Student: How does a small helical binder grip a site where greasy side chains lie among charged ones?

Tutor: It has to cover the nonpolar surface while leaving the polar groups with partners or water. Here the site belongs to a protein of the purine catabolism regulatory protein-like family, from Lachnospiraceae. Every structure and outcome we discuss comes from a prediction model, with no binding measured.

Student: The target sequence is: MAYTVKQLLESKQFPDMRLVICKENLNQEIKGIRIIEIEDMERYLTGGELLLTNMKVYFGETEREFRKHLNELEKKQVSGFIIKQHPDMVQKVNYYDILLKFCSERNIPVIEISEDEYYWGIIKYVILQIYDENIARLIYFKLTHDNISNMLLDGENFEDPTKNILFLLSSMIGNPVALYYSNLTCCASTTQDLSDFVFEKNVEKYKPDIVTRFEYKKQRKEHTQYITKIHVLGRTEIYLVVTEVNMPLTILDYMALENAVFTLQYSFMGTYAQNQIEKKYQRDIGYSLLNGLYGR

The starting binder, a minibinder of 84 residues, is: MSLAELLFYALQLLEFYGGDDKPFDFYFKTFTKLLDKLTPKEILEALKKFQKYAEKNKDNKKFNEIFEKAKKKAKEKLKEKEKQ

Here is the predicted structure of the unmutated complex.
Amino acid sequence: MAYTVKQLLESKQFPDMRLVICKENLNQEIKGIRIIEIEDMERYLTGGELLLTNMKVYFGETEREFRKHLNELEKKQVSGFIIKQHPDMVQKVNYYDILLKFCSERNIPVIEISEDEYYWGIIKYVILQIYDENIARLIYFKLTHDNISNMLLDGENFEDPTKNILFLLSSMIGNPVALYYSNLTCCASTTQDLSDFVFEKNVEKYKPDIVTRFEYKKQRKEHTQYITKIHVLGRTEIYLVVTEVNMPLTILDYMALENAVFTLQYSFMGTYAQNQIEKKYQRDIGYSLLNGLYGR
Amino acid sequence: MSLAELLFYALQLLEFYGGDDKPFDFYFKTFTKLLDKLTPKEILEALKKFQKYAEKNKDNKKFNEIFEKAKKKAKEKLKEKEKQ
Repeated sequence: MAYTVKQLLESKQFPDMRLVICKENLNQEIKGIRIIEIEDMERYLTGGELLLTNMKVYFGETEREFRKHLNELEKKQVSGFIIKQHPDMVQKVNYYDILLKFCSERNIPVIEISEDEYYWGIIKYVILQIYDENIARLIYFKLTHDNISNMLLDGENFEDPTKNILFLLSSMIGNPVALYYSNLTCCASTTQDLSDFVFEKNVEKYKPDIVTRFEYKKQRKEHTQYITKIHVLGRTEIYLVVTEVNMPLTILDYMALENAVFTLQYSFMGTYAQNQIEKKYQRDIGYSLLNGLYGR
Repeated sequence: MSLAELLFYALQLLEFYGGDDKPFDFYFKTFTKLLDKLTPKEILEALKKFQKYAEKNKDNKKFNEIFEKAKKKAKEKLKEKEKQ
């Protein structure tokens, strides 16, 4: 069964989504969904993808360079663009106007979303519409792995990647997250509440309806909380806590959580343990193949 | 991400989870569902990649057991698709 841009727009899931370009080509099948992560993203598309971007990846390119990318994306028969309403930014090239004109001439749908809407909610929803649950889990696991692990490699914002990993995870799952040291003092949080963590009397072991190597606990305060340990070499253990303030966790959210736990373990571990886990992580979950994905 | 790339990624997860019965069964089912969505040509290309990867890992007994199981399933699906 094909899932289309029209069906996405007619859903009640994203009220701030607004079609800007092309009412005539909305029955095009969405064959995938991707964030434009690099300026030559077209090299990594298989065709028919719905693309999300805030245009920042193109900053610094000339108009000619940008139009070349748009032509390549058209050759991949992209099903449309979702553009996050961007802040006012002074750029020599008006990438958004060029995109709108290009898409208008070619009947490629362009959808705007507000700054309050975030990509990961749309991505999860669309993946679940176009794939069965098992394949959706695999796709989302890979997608979140690539995005979260890149927080360790990207030097742009890194004095401390821990906060960036937490904010990305929070945006992926739509709920606040925090880290606590073994003495329960706050290490980092996506909110301004830095108070000590408290285990409630109702805390219990929890097994999510997924397969995981991580142990979870569940407790109820004002909101339900999920707690998992991040094992750091030596005796230091850190708790990752998700608080269901905004929405319940879904099956795909555990994929993002597992990637975050793995990435945080890597970030916190000593040299020897990091080397052993890095070798296993690269070998067992495809890091060694990552060198080939961008060139093949 | 192509379906063929996902198939290969599923194989790596099978190796990663190969010692845990529930994870293995889940990802093997996912691998099987991916095969159902591939064309015979895509399955043949995937089998060629699997063979090259197996040659690099021929001393890994756990991998070889998992790889042979995955290869057998892929060949079964290829035969089914060629019959219609």

How do they meet?

Tutor: The binder's first two helices lie against a target helix bearing Ile135, Leu138, Phe141 and Lys142, and reach a target loop running from Val211 to Arg213. Each variant is compared with the current lead, the best design so far.

Student: What happens on swapping the binder's leucine 6 to phenylalanine, in the first helix?

Tutor: That is expected to hurt badly. Leu6 rests against the target's Leu138 and Ile139, and with Phe6 the model finds no reliable placement for the binder. A rigid ring may be too bulky there.

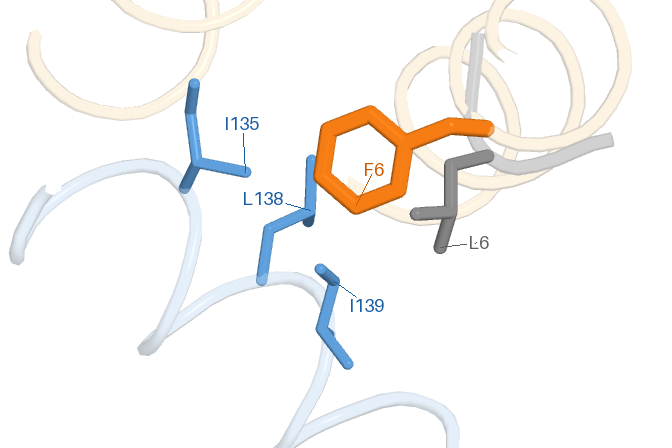
Leucine 6 to phenylalanine near the target's Ile135, Leu138 and Ile139, with the old side chain gray, the new one orange and target residues blue. Each close-up shows one of several predicted models, with close polar atoms joined by dashes; the text counts only contacts that most of the models share.

Student: And proline 23 to leucine, in the second helix?

Tutor: It scores far above the start and becomes the current lead. Pro23 touches only the target's Val211, while Leu23 also reaches Thr212 and Arg213. That reach need not be the cause, since replacing proline also restores a backbone NH and may let the helix settle differently.

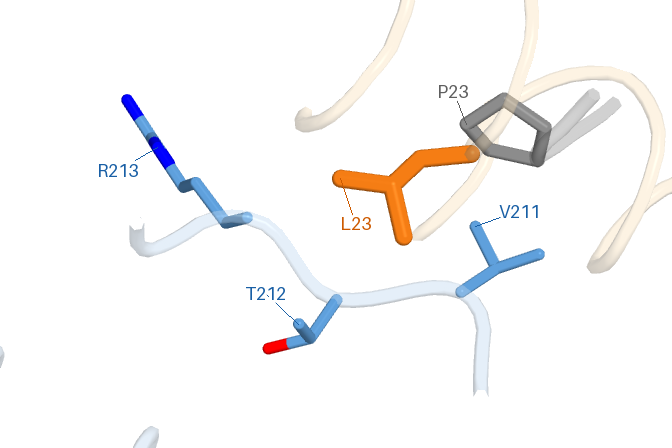
Proline 23 to leucine, with the target's Val211, Thr212 and Arg213.

Student: What about glycine 19 to aspartate, in the loop between those helices?

Tutor: The swap is expected to help, and it is kept. Neither residue holds a steady target contact in this comparison, and the binder's Phe16 stops leaning on the target's Arg213, so the contacts don't explain the gain.

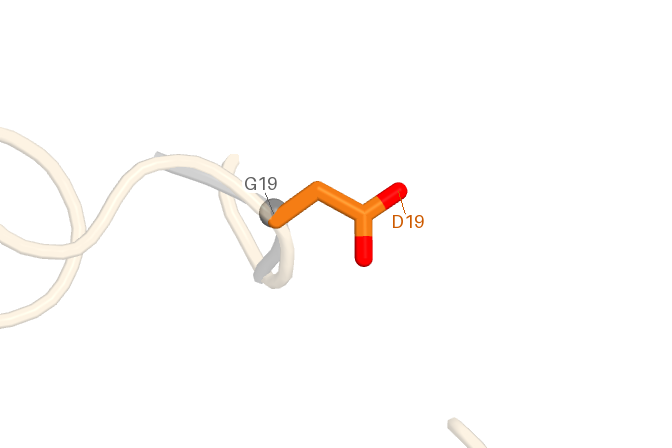
Glycine 19 to aspartate, with no target residue close enough to draw.

Student: Suppose we pair glutamate 5 to glutamine with leucine 34 to phenylalanine.

Tutor: The pair is predicted to destabilize the complex severely, and is dropped. In the lead, Glu5 only grazes the target's Thr46, while Leu34, on the second helix, sits against Ile135. The variant has no dependable binding arrangement. Crowding at Ile135 is plausible, but neither swap is isolated.

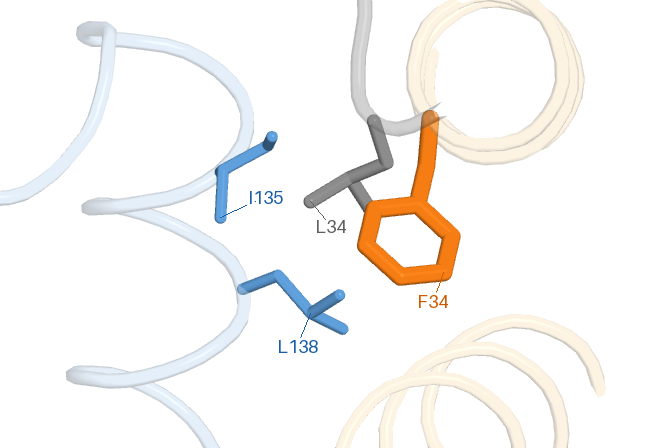
Leucine 34 to phenylalanine beside the target's Ile135 and Leu138.

Student: How does phenylalanine 16 to lysine fare, in the first helix?

Tutor: It scores level with the current lead, which stays. Lys16 lies against the target's Phe262 as the ring does, though the binder's Tyr27 loses touch with Leu138. Lysine's long carbon chain can apparently stand in for the ring.

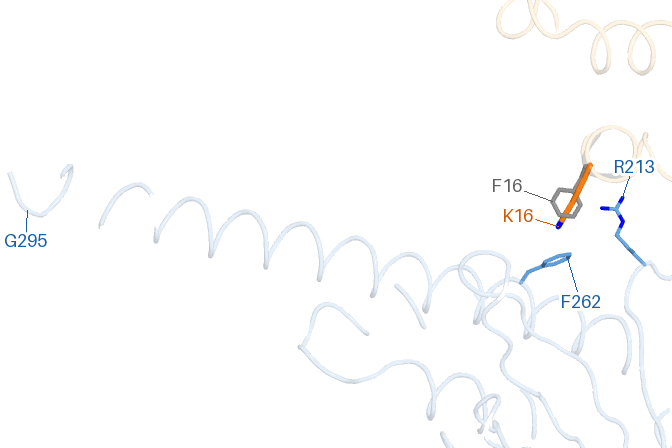
Phenylalanine 16 to lysine, with the target's Arg213, Phe262 and Gly295.

Student: What of phenylalanine 26 to tyrosine in the second helix, with leucine 38 to methionine in a loop?

Tutor: Together they are predicted to stabilize the complex, and both carry forward. Phe26 lies against the target's Asn134 and Arg137. Tyr26 keeps Asn134, adds Val211 and hydrogen bonds to Arg137, so a hydroxyl seems suited to this polar rim. The binder's Ala10 also meets Leu138, and its Tyr27 trades contact with Leu138 for a hydrogen bond to the Val211 backbone. Position 38 has no lasting target contact either way, but Met38 could still contribute.

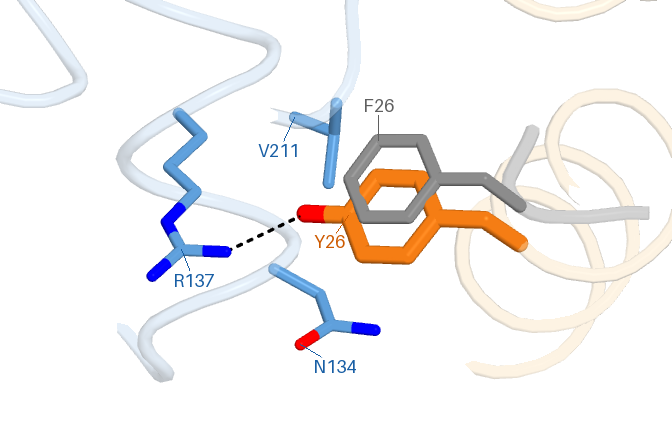
Phenylalanine 26 to tyrosine among the target's Asn134, Arg137 and Val211.

Student: Take methionine 1 to glutamine, leucine 6 to alanine, tyrosine 9 to glutamate and tyrosine 17 to glutamate together.

Tutor: This variant scores far below the current lead and is set aside. In the lead, Met1, Leu6 and Tyr9 cover the target helix from Leu138 to His145, while Tyr17 touches Arg213 and hydrogen bonds to Glu258. After the swaps, the model cannot dock the binder with confidence. Losing so much nonpolar surface probably matters, though no single swap can be blamed.

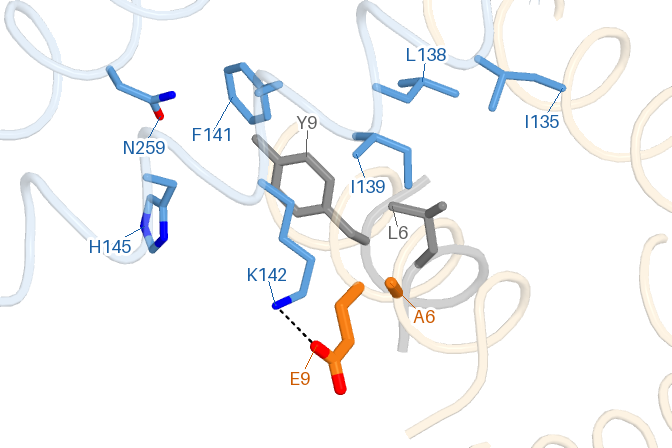
Tyrosine 9 to glutamate and leucine 6 to alanine, with target residues including Leu138, Ile139, Phe141 and Lys142.

Student: And glutamine 12 to arginine in the first helix, with tyrosine 53 to glutamate in the third?

Tutor: No real change is expected, so neither is adopted. Both positions stay clear of steady contact with the target, before and after.

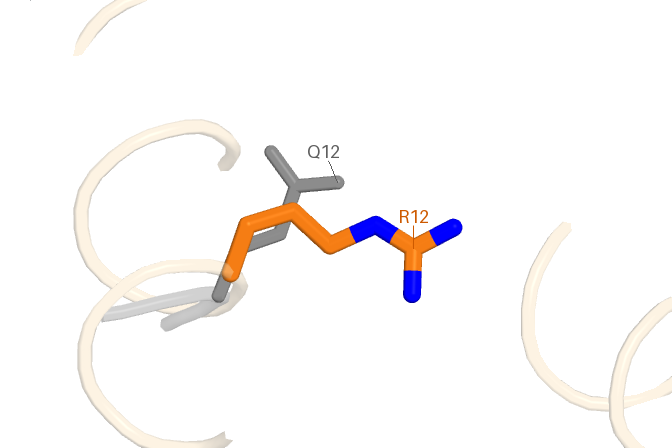
Glutamine 12 to arginine, with no target residue within drawing range.

Student: What does tyrosine 9 to threonine do, in the first helix?

Tutor: It is predicted to destabilize the complex greatly, so Tyr9 stays. The ring spans the target's Leu138, Phe141, Lys142 and His145, whereas Thr9 reaches only Leu138. The binder shifts, and its Phe16 and Tyr27 lose their hydrogen bonds to the target loop. A short side chain seems unable to brace this arrangement.

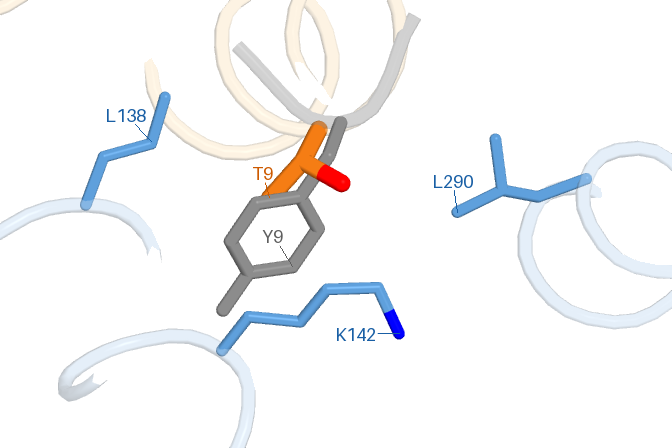
Tyrosine 9 to threonine, with the old binder laid onto the new pose near the target's Leu138, Lys142 and Leu290.

Student: What about glutamine 12 to arginine alone?

Tutor: It scores about even with the current lead and is not taken up. As before, neither side chain engages the target steadily, so the added charge has no evident partner there.

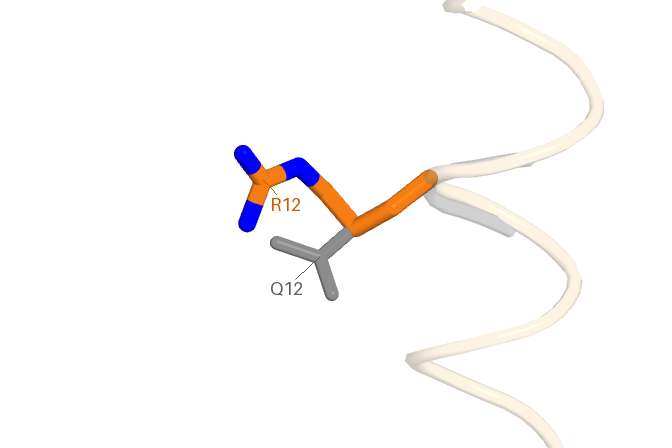
Glutamine 12 to arginine as a single swap, with no target residue near enough to show.

Student: And tyrosine 27 to phenylalanine, in the second helix?

Tutor: Expect it to hurt a great deal, leaving the lead unchanged. Tyr27 touches the target's Phe141 and hydrogen bonds to the Val211 backbone, while Phe27 keeps no stable contact. The binder moves, losing the hydrogen bonds from its Phe16 to Arg213 and its Tyr17 to Glu258. Only a hydroxyl is removed, which suggests that it helps fix the binder's position.

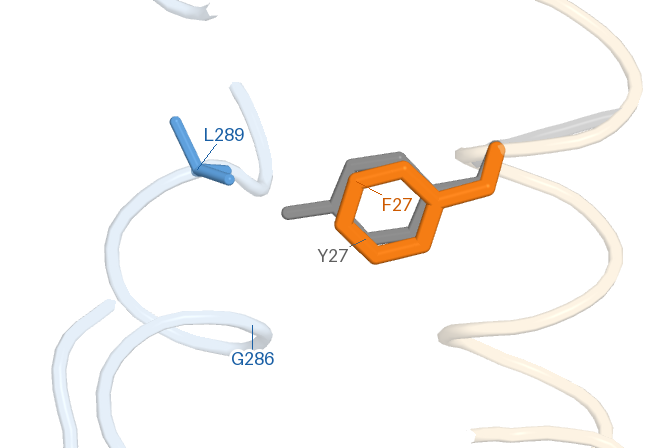
Tyrosine 27 to phenylalanine, with the old binder laid onto the new pose near the target's Gly286 and Leu289.

Student: How about the same swap elsewhere, tyrosine 9 to phenylalanine?

Tutor: That scores on a par with the current lead, which keeps its tyrosine. Phe9 retains the target's Leu138, Phe141, Lys142 and His145. Here the ring appears to do the work, and the hydroxyl is optional.

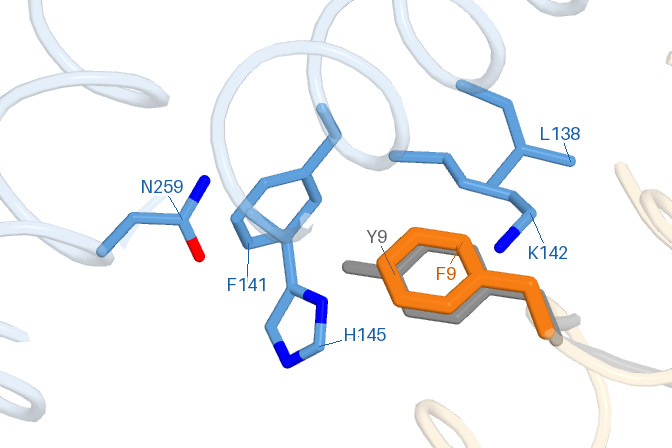
Tyrosine 9 to phenylalanine, with the target's Leu138, Phe141, Lys142, His145 and Asn259.

Student: And tyrosine 9 to histidine, with lysine 29 to glutamate in the second helix?

Tutor: The pair is expected to hurt, and is not kept. His9 holds the target's Leu138 and Lys142 but misses Phe141 and His145. Position 29 just brushes Asn134 with either residue. A smaller, more polar ring probably covers this patch less well, although the charge reversal may share the blame.

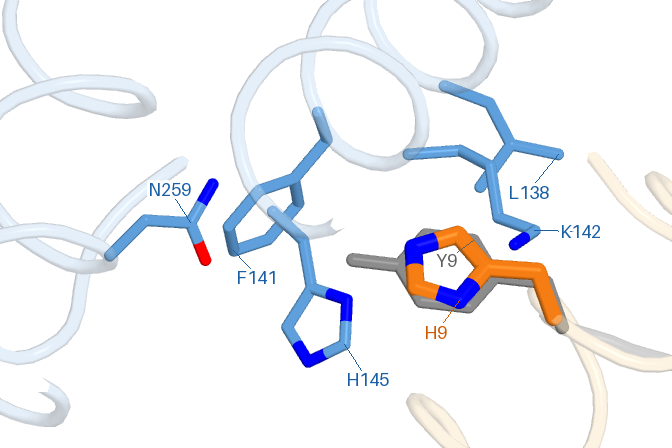
Tyrosine 9 to histidine, with the target's Leu138, Phe141, Lys142, His145 and Asn259.

Student: What comes of leucine 13 to phenylalanine in the first helix, with lysine 33 to asparagine in the second?

Tutor: They score far below the current lead and are discarded. Phe13 adds the target's Leu138 to leucine's contact with Phe141, but the binder shifts and its Leu6 and Tyr9 both lose Leu138. Asn33 gives up lysine's salt bridge to Asp132 and hardly reaches Asn134. The larger ring may displace its neighbors, but the two effects can't be separated.

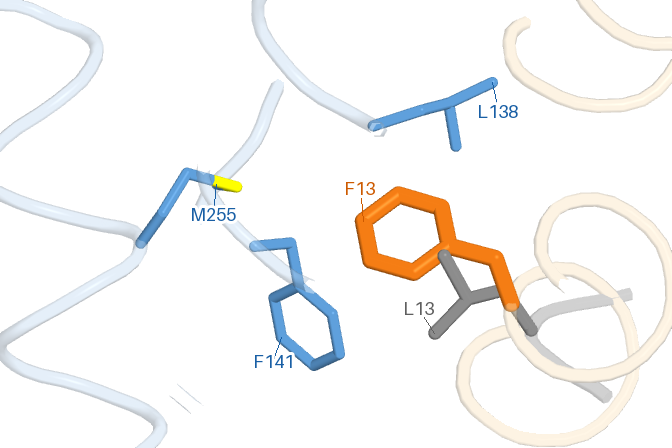
Leucine 13 to phenylalanine, with the target's Leu138, Phe141 and Met255.

Student: What if we change leucine 23 to threonine?

Tutor: The predicted stability is essentially unchanged, and Leu23 remains. Thr23 keeps the target's Val211 but loses Thr212 and Arg213. A salt bridge that the lead now has between its Asp19 and Arg213 also goes, while the binder's Tyr17 gains Phe141 and Val211. Leucine's reach thus looks dispensable, and the earlier gain may owe more to removing proline.

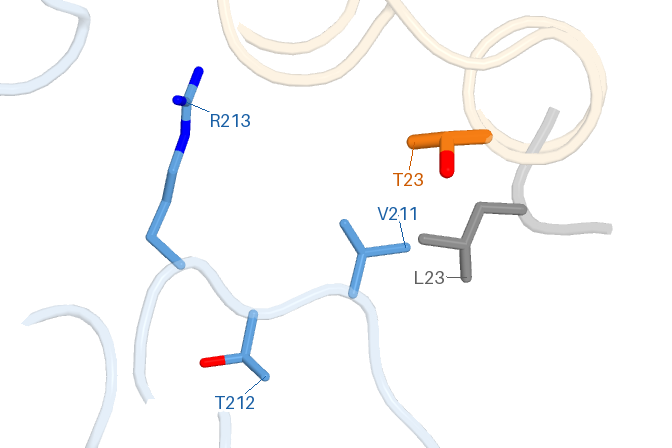
Leucine 23 to threonine, with the target's Val211, Thr212 and Arg213.

Student: Consider glutamine 12 to arginine, glutamate 15 to isoleucine, lysine 33 to glutamine and phenylalanine 63 to lysine.

Tutor: This set is expected to help, and it becomes the current lead. Gln33 forgoes the salt bridge to the target's Asp132 and hydrogen bonds to Asn134. The binder's Lys37 leaves Ile135 to pair with Asp132, its Tyr26 gains a hydrogen bond to Asn134, and its Tyr17 meets Phe141. Positions 12, 15 and 63 have no steady target contact. The rearranged polar network may explain the gain, but no swap earns sole credit, and Arg12 alone is neutral.

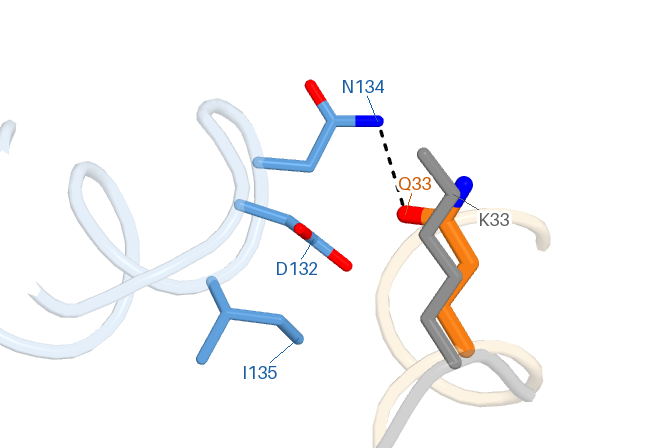
Lysine 33 to glutamine beside the target's Asp132, Asn134 and Ile135.

Student: And leucine 6 to histidine, phenylalanine 16 to leucine, tyrosine 17 to glutamine and tyrosine 27 to lysine?

Tutor: They are predicted to destabilize the complex sharply, so the lead stands. The variant removes Leu6 from the target's Leu138, Ile139 and Lys142, and Phe16 from Phe262. It also removes the tyrosines that hydrogen bond to Glu258 and Val211. No trustworthy complex emerges, which fits the earlier sensitivity at positions 6 and 27 without singling out either.

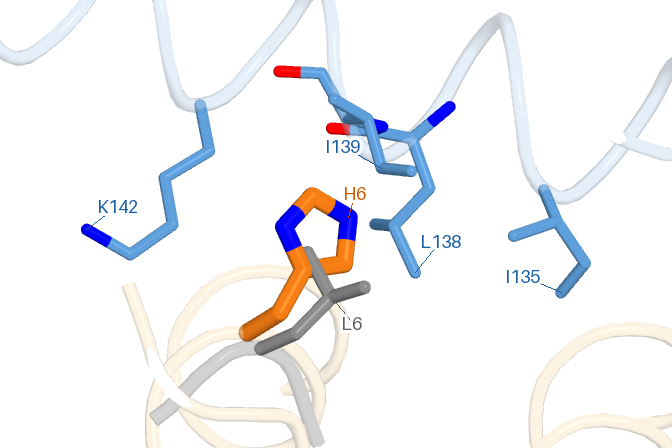
Leucine 6 to histidine, with the variant laid onto the earlier design's pose near the target's Ile135, Leu138, Ile139 and Lys142.

Student: Which design is best overall?

Tutor: The current lead, which scores far above the start and has a confidently predicted interface. It carries Arg12, Ile15, Asp19, Leu23, Tyr26, Gln33, Met38 and Lys63. Its sequence is: MSLAELLFYALRLLIFYGDDDKLFDYYFKTFTQLLDKMTPKEILEALKKFQKYAEKNKDNKKKNEIFEKAKKKAKEKLKEKEKQ

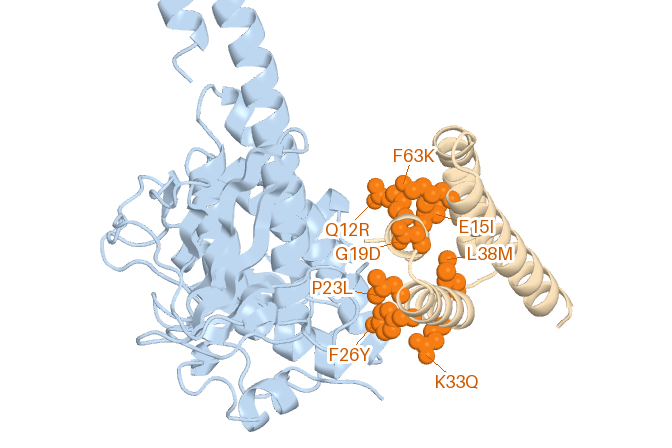
The whole final complex, with the target pale blue, the binder pale orange and side chains that differ from the start as orange spheres.

Student: So what does this target want from a binder?

Tutor: The predictions favor a snug nonpolar face over the target's Ile135, Leu138, Ile139 and Phe141. On the binder, that means leucine at 6 and either tyrosine or phenylalanine at 9. Leucine also seems the safer choice at 13 and 34, though those positions change only alongside others.

Around that face, the predictions favor well-placed polar groups, most clearly the binder's Tyr27 hydroxyl against the Val211 backbone. With less certainty, they favor Tyr17 for the target's Glu258, Tyr26 for Arg137, Gln33 for Asn134 and Lys37 for Asp132. Aspartate is preferred to glycine at 19, position 23 takes leucine or threonine, and position 16 tolerates lysine. They disfavor proline at 23, a bulky ring at 6, a short side chain at 9 and losing the hydroxyl at 27.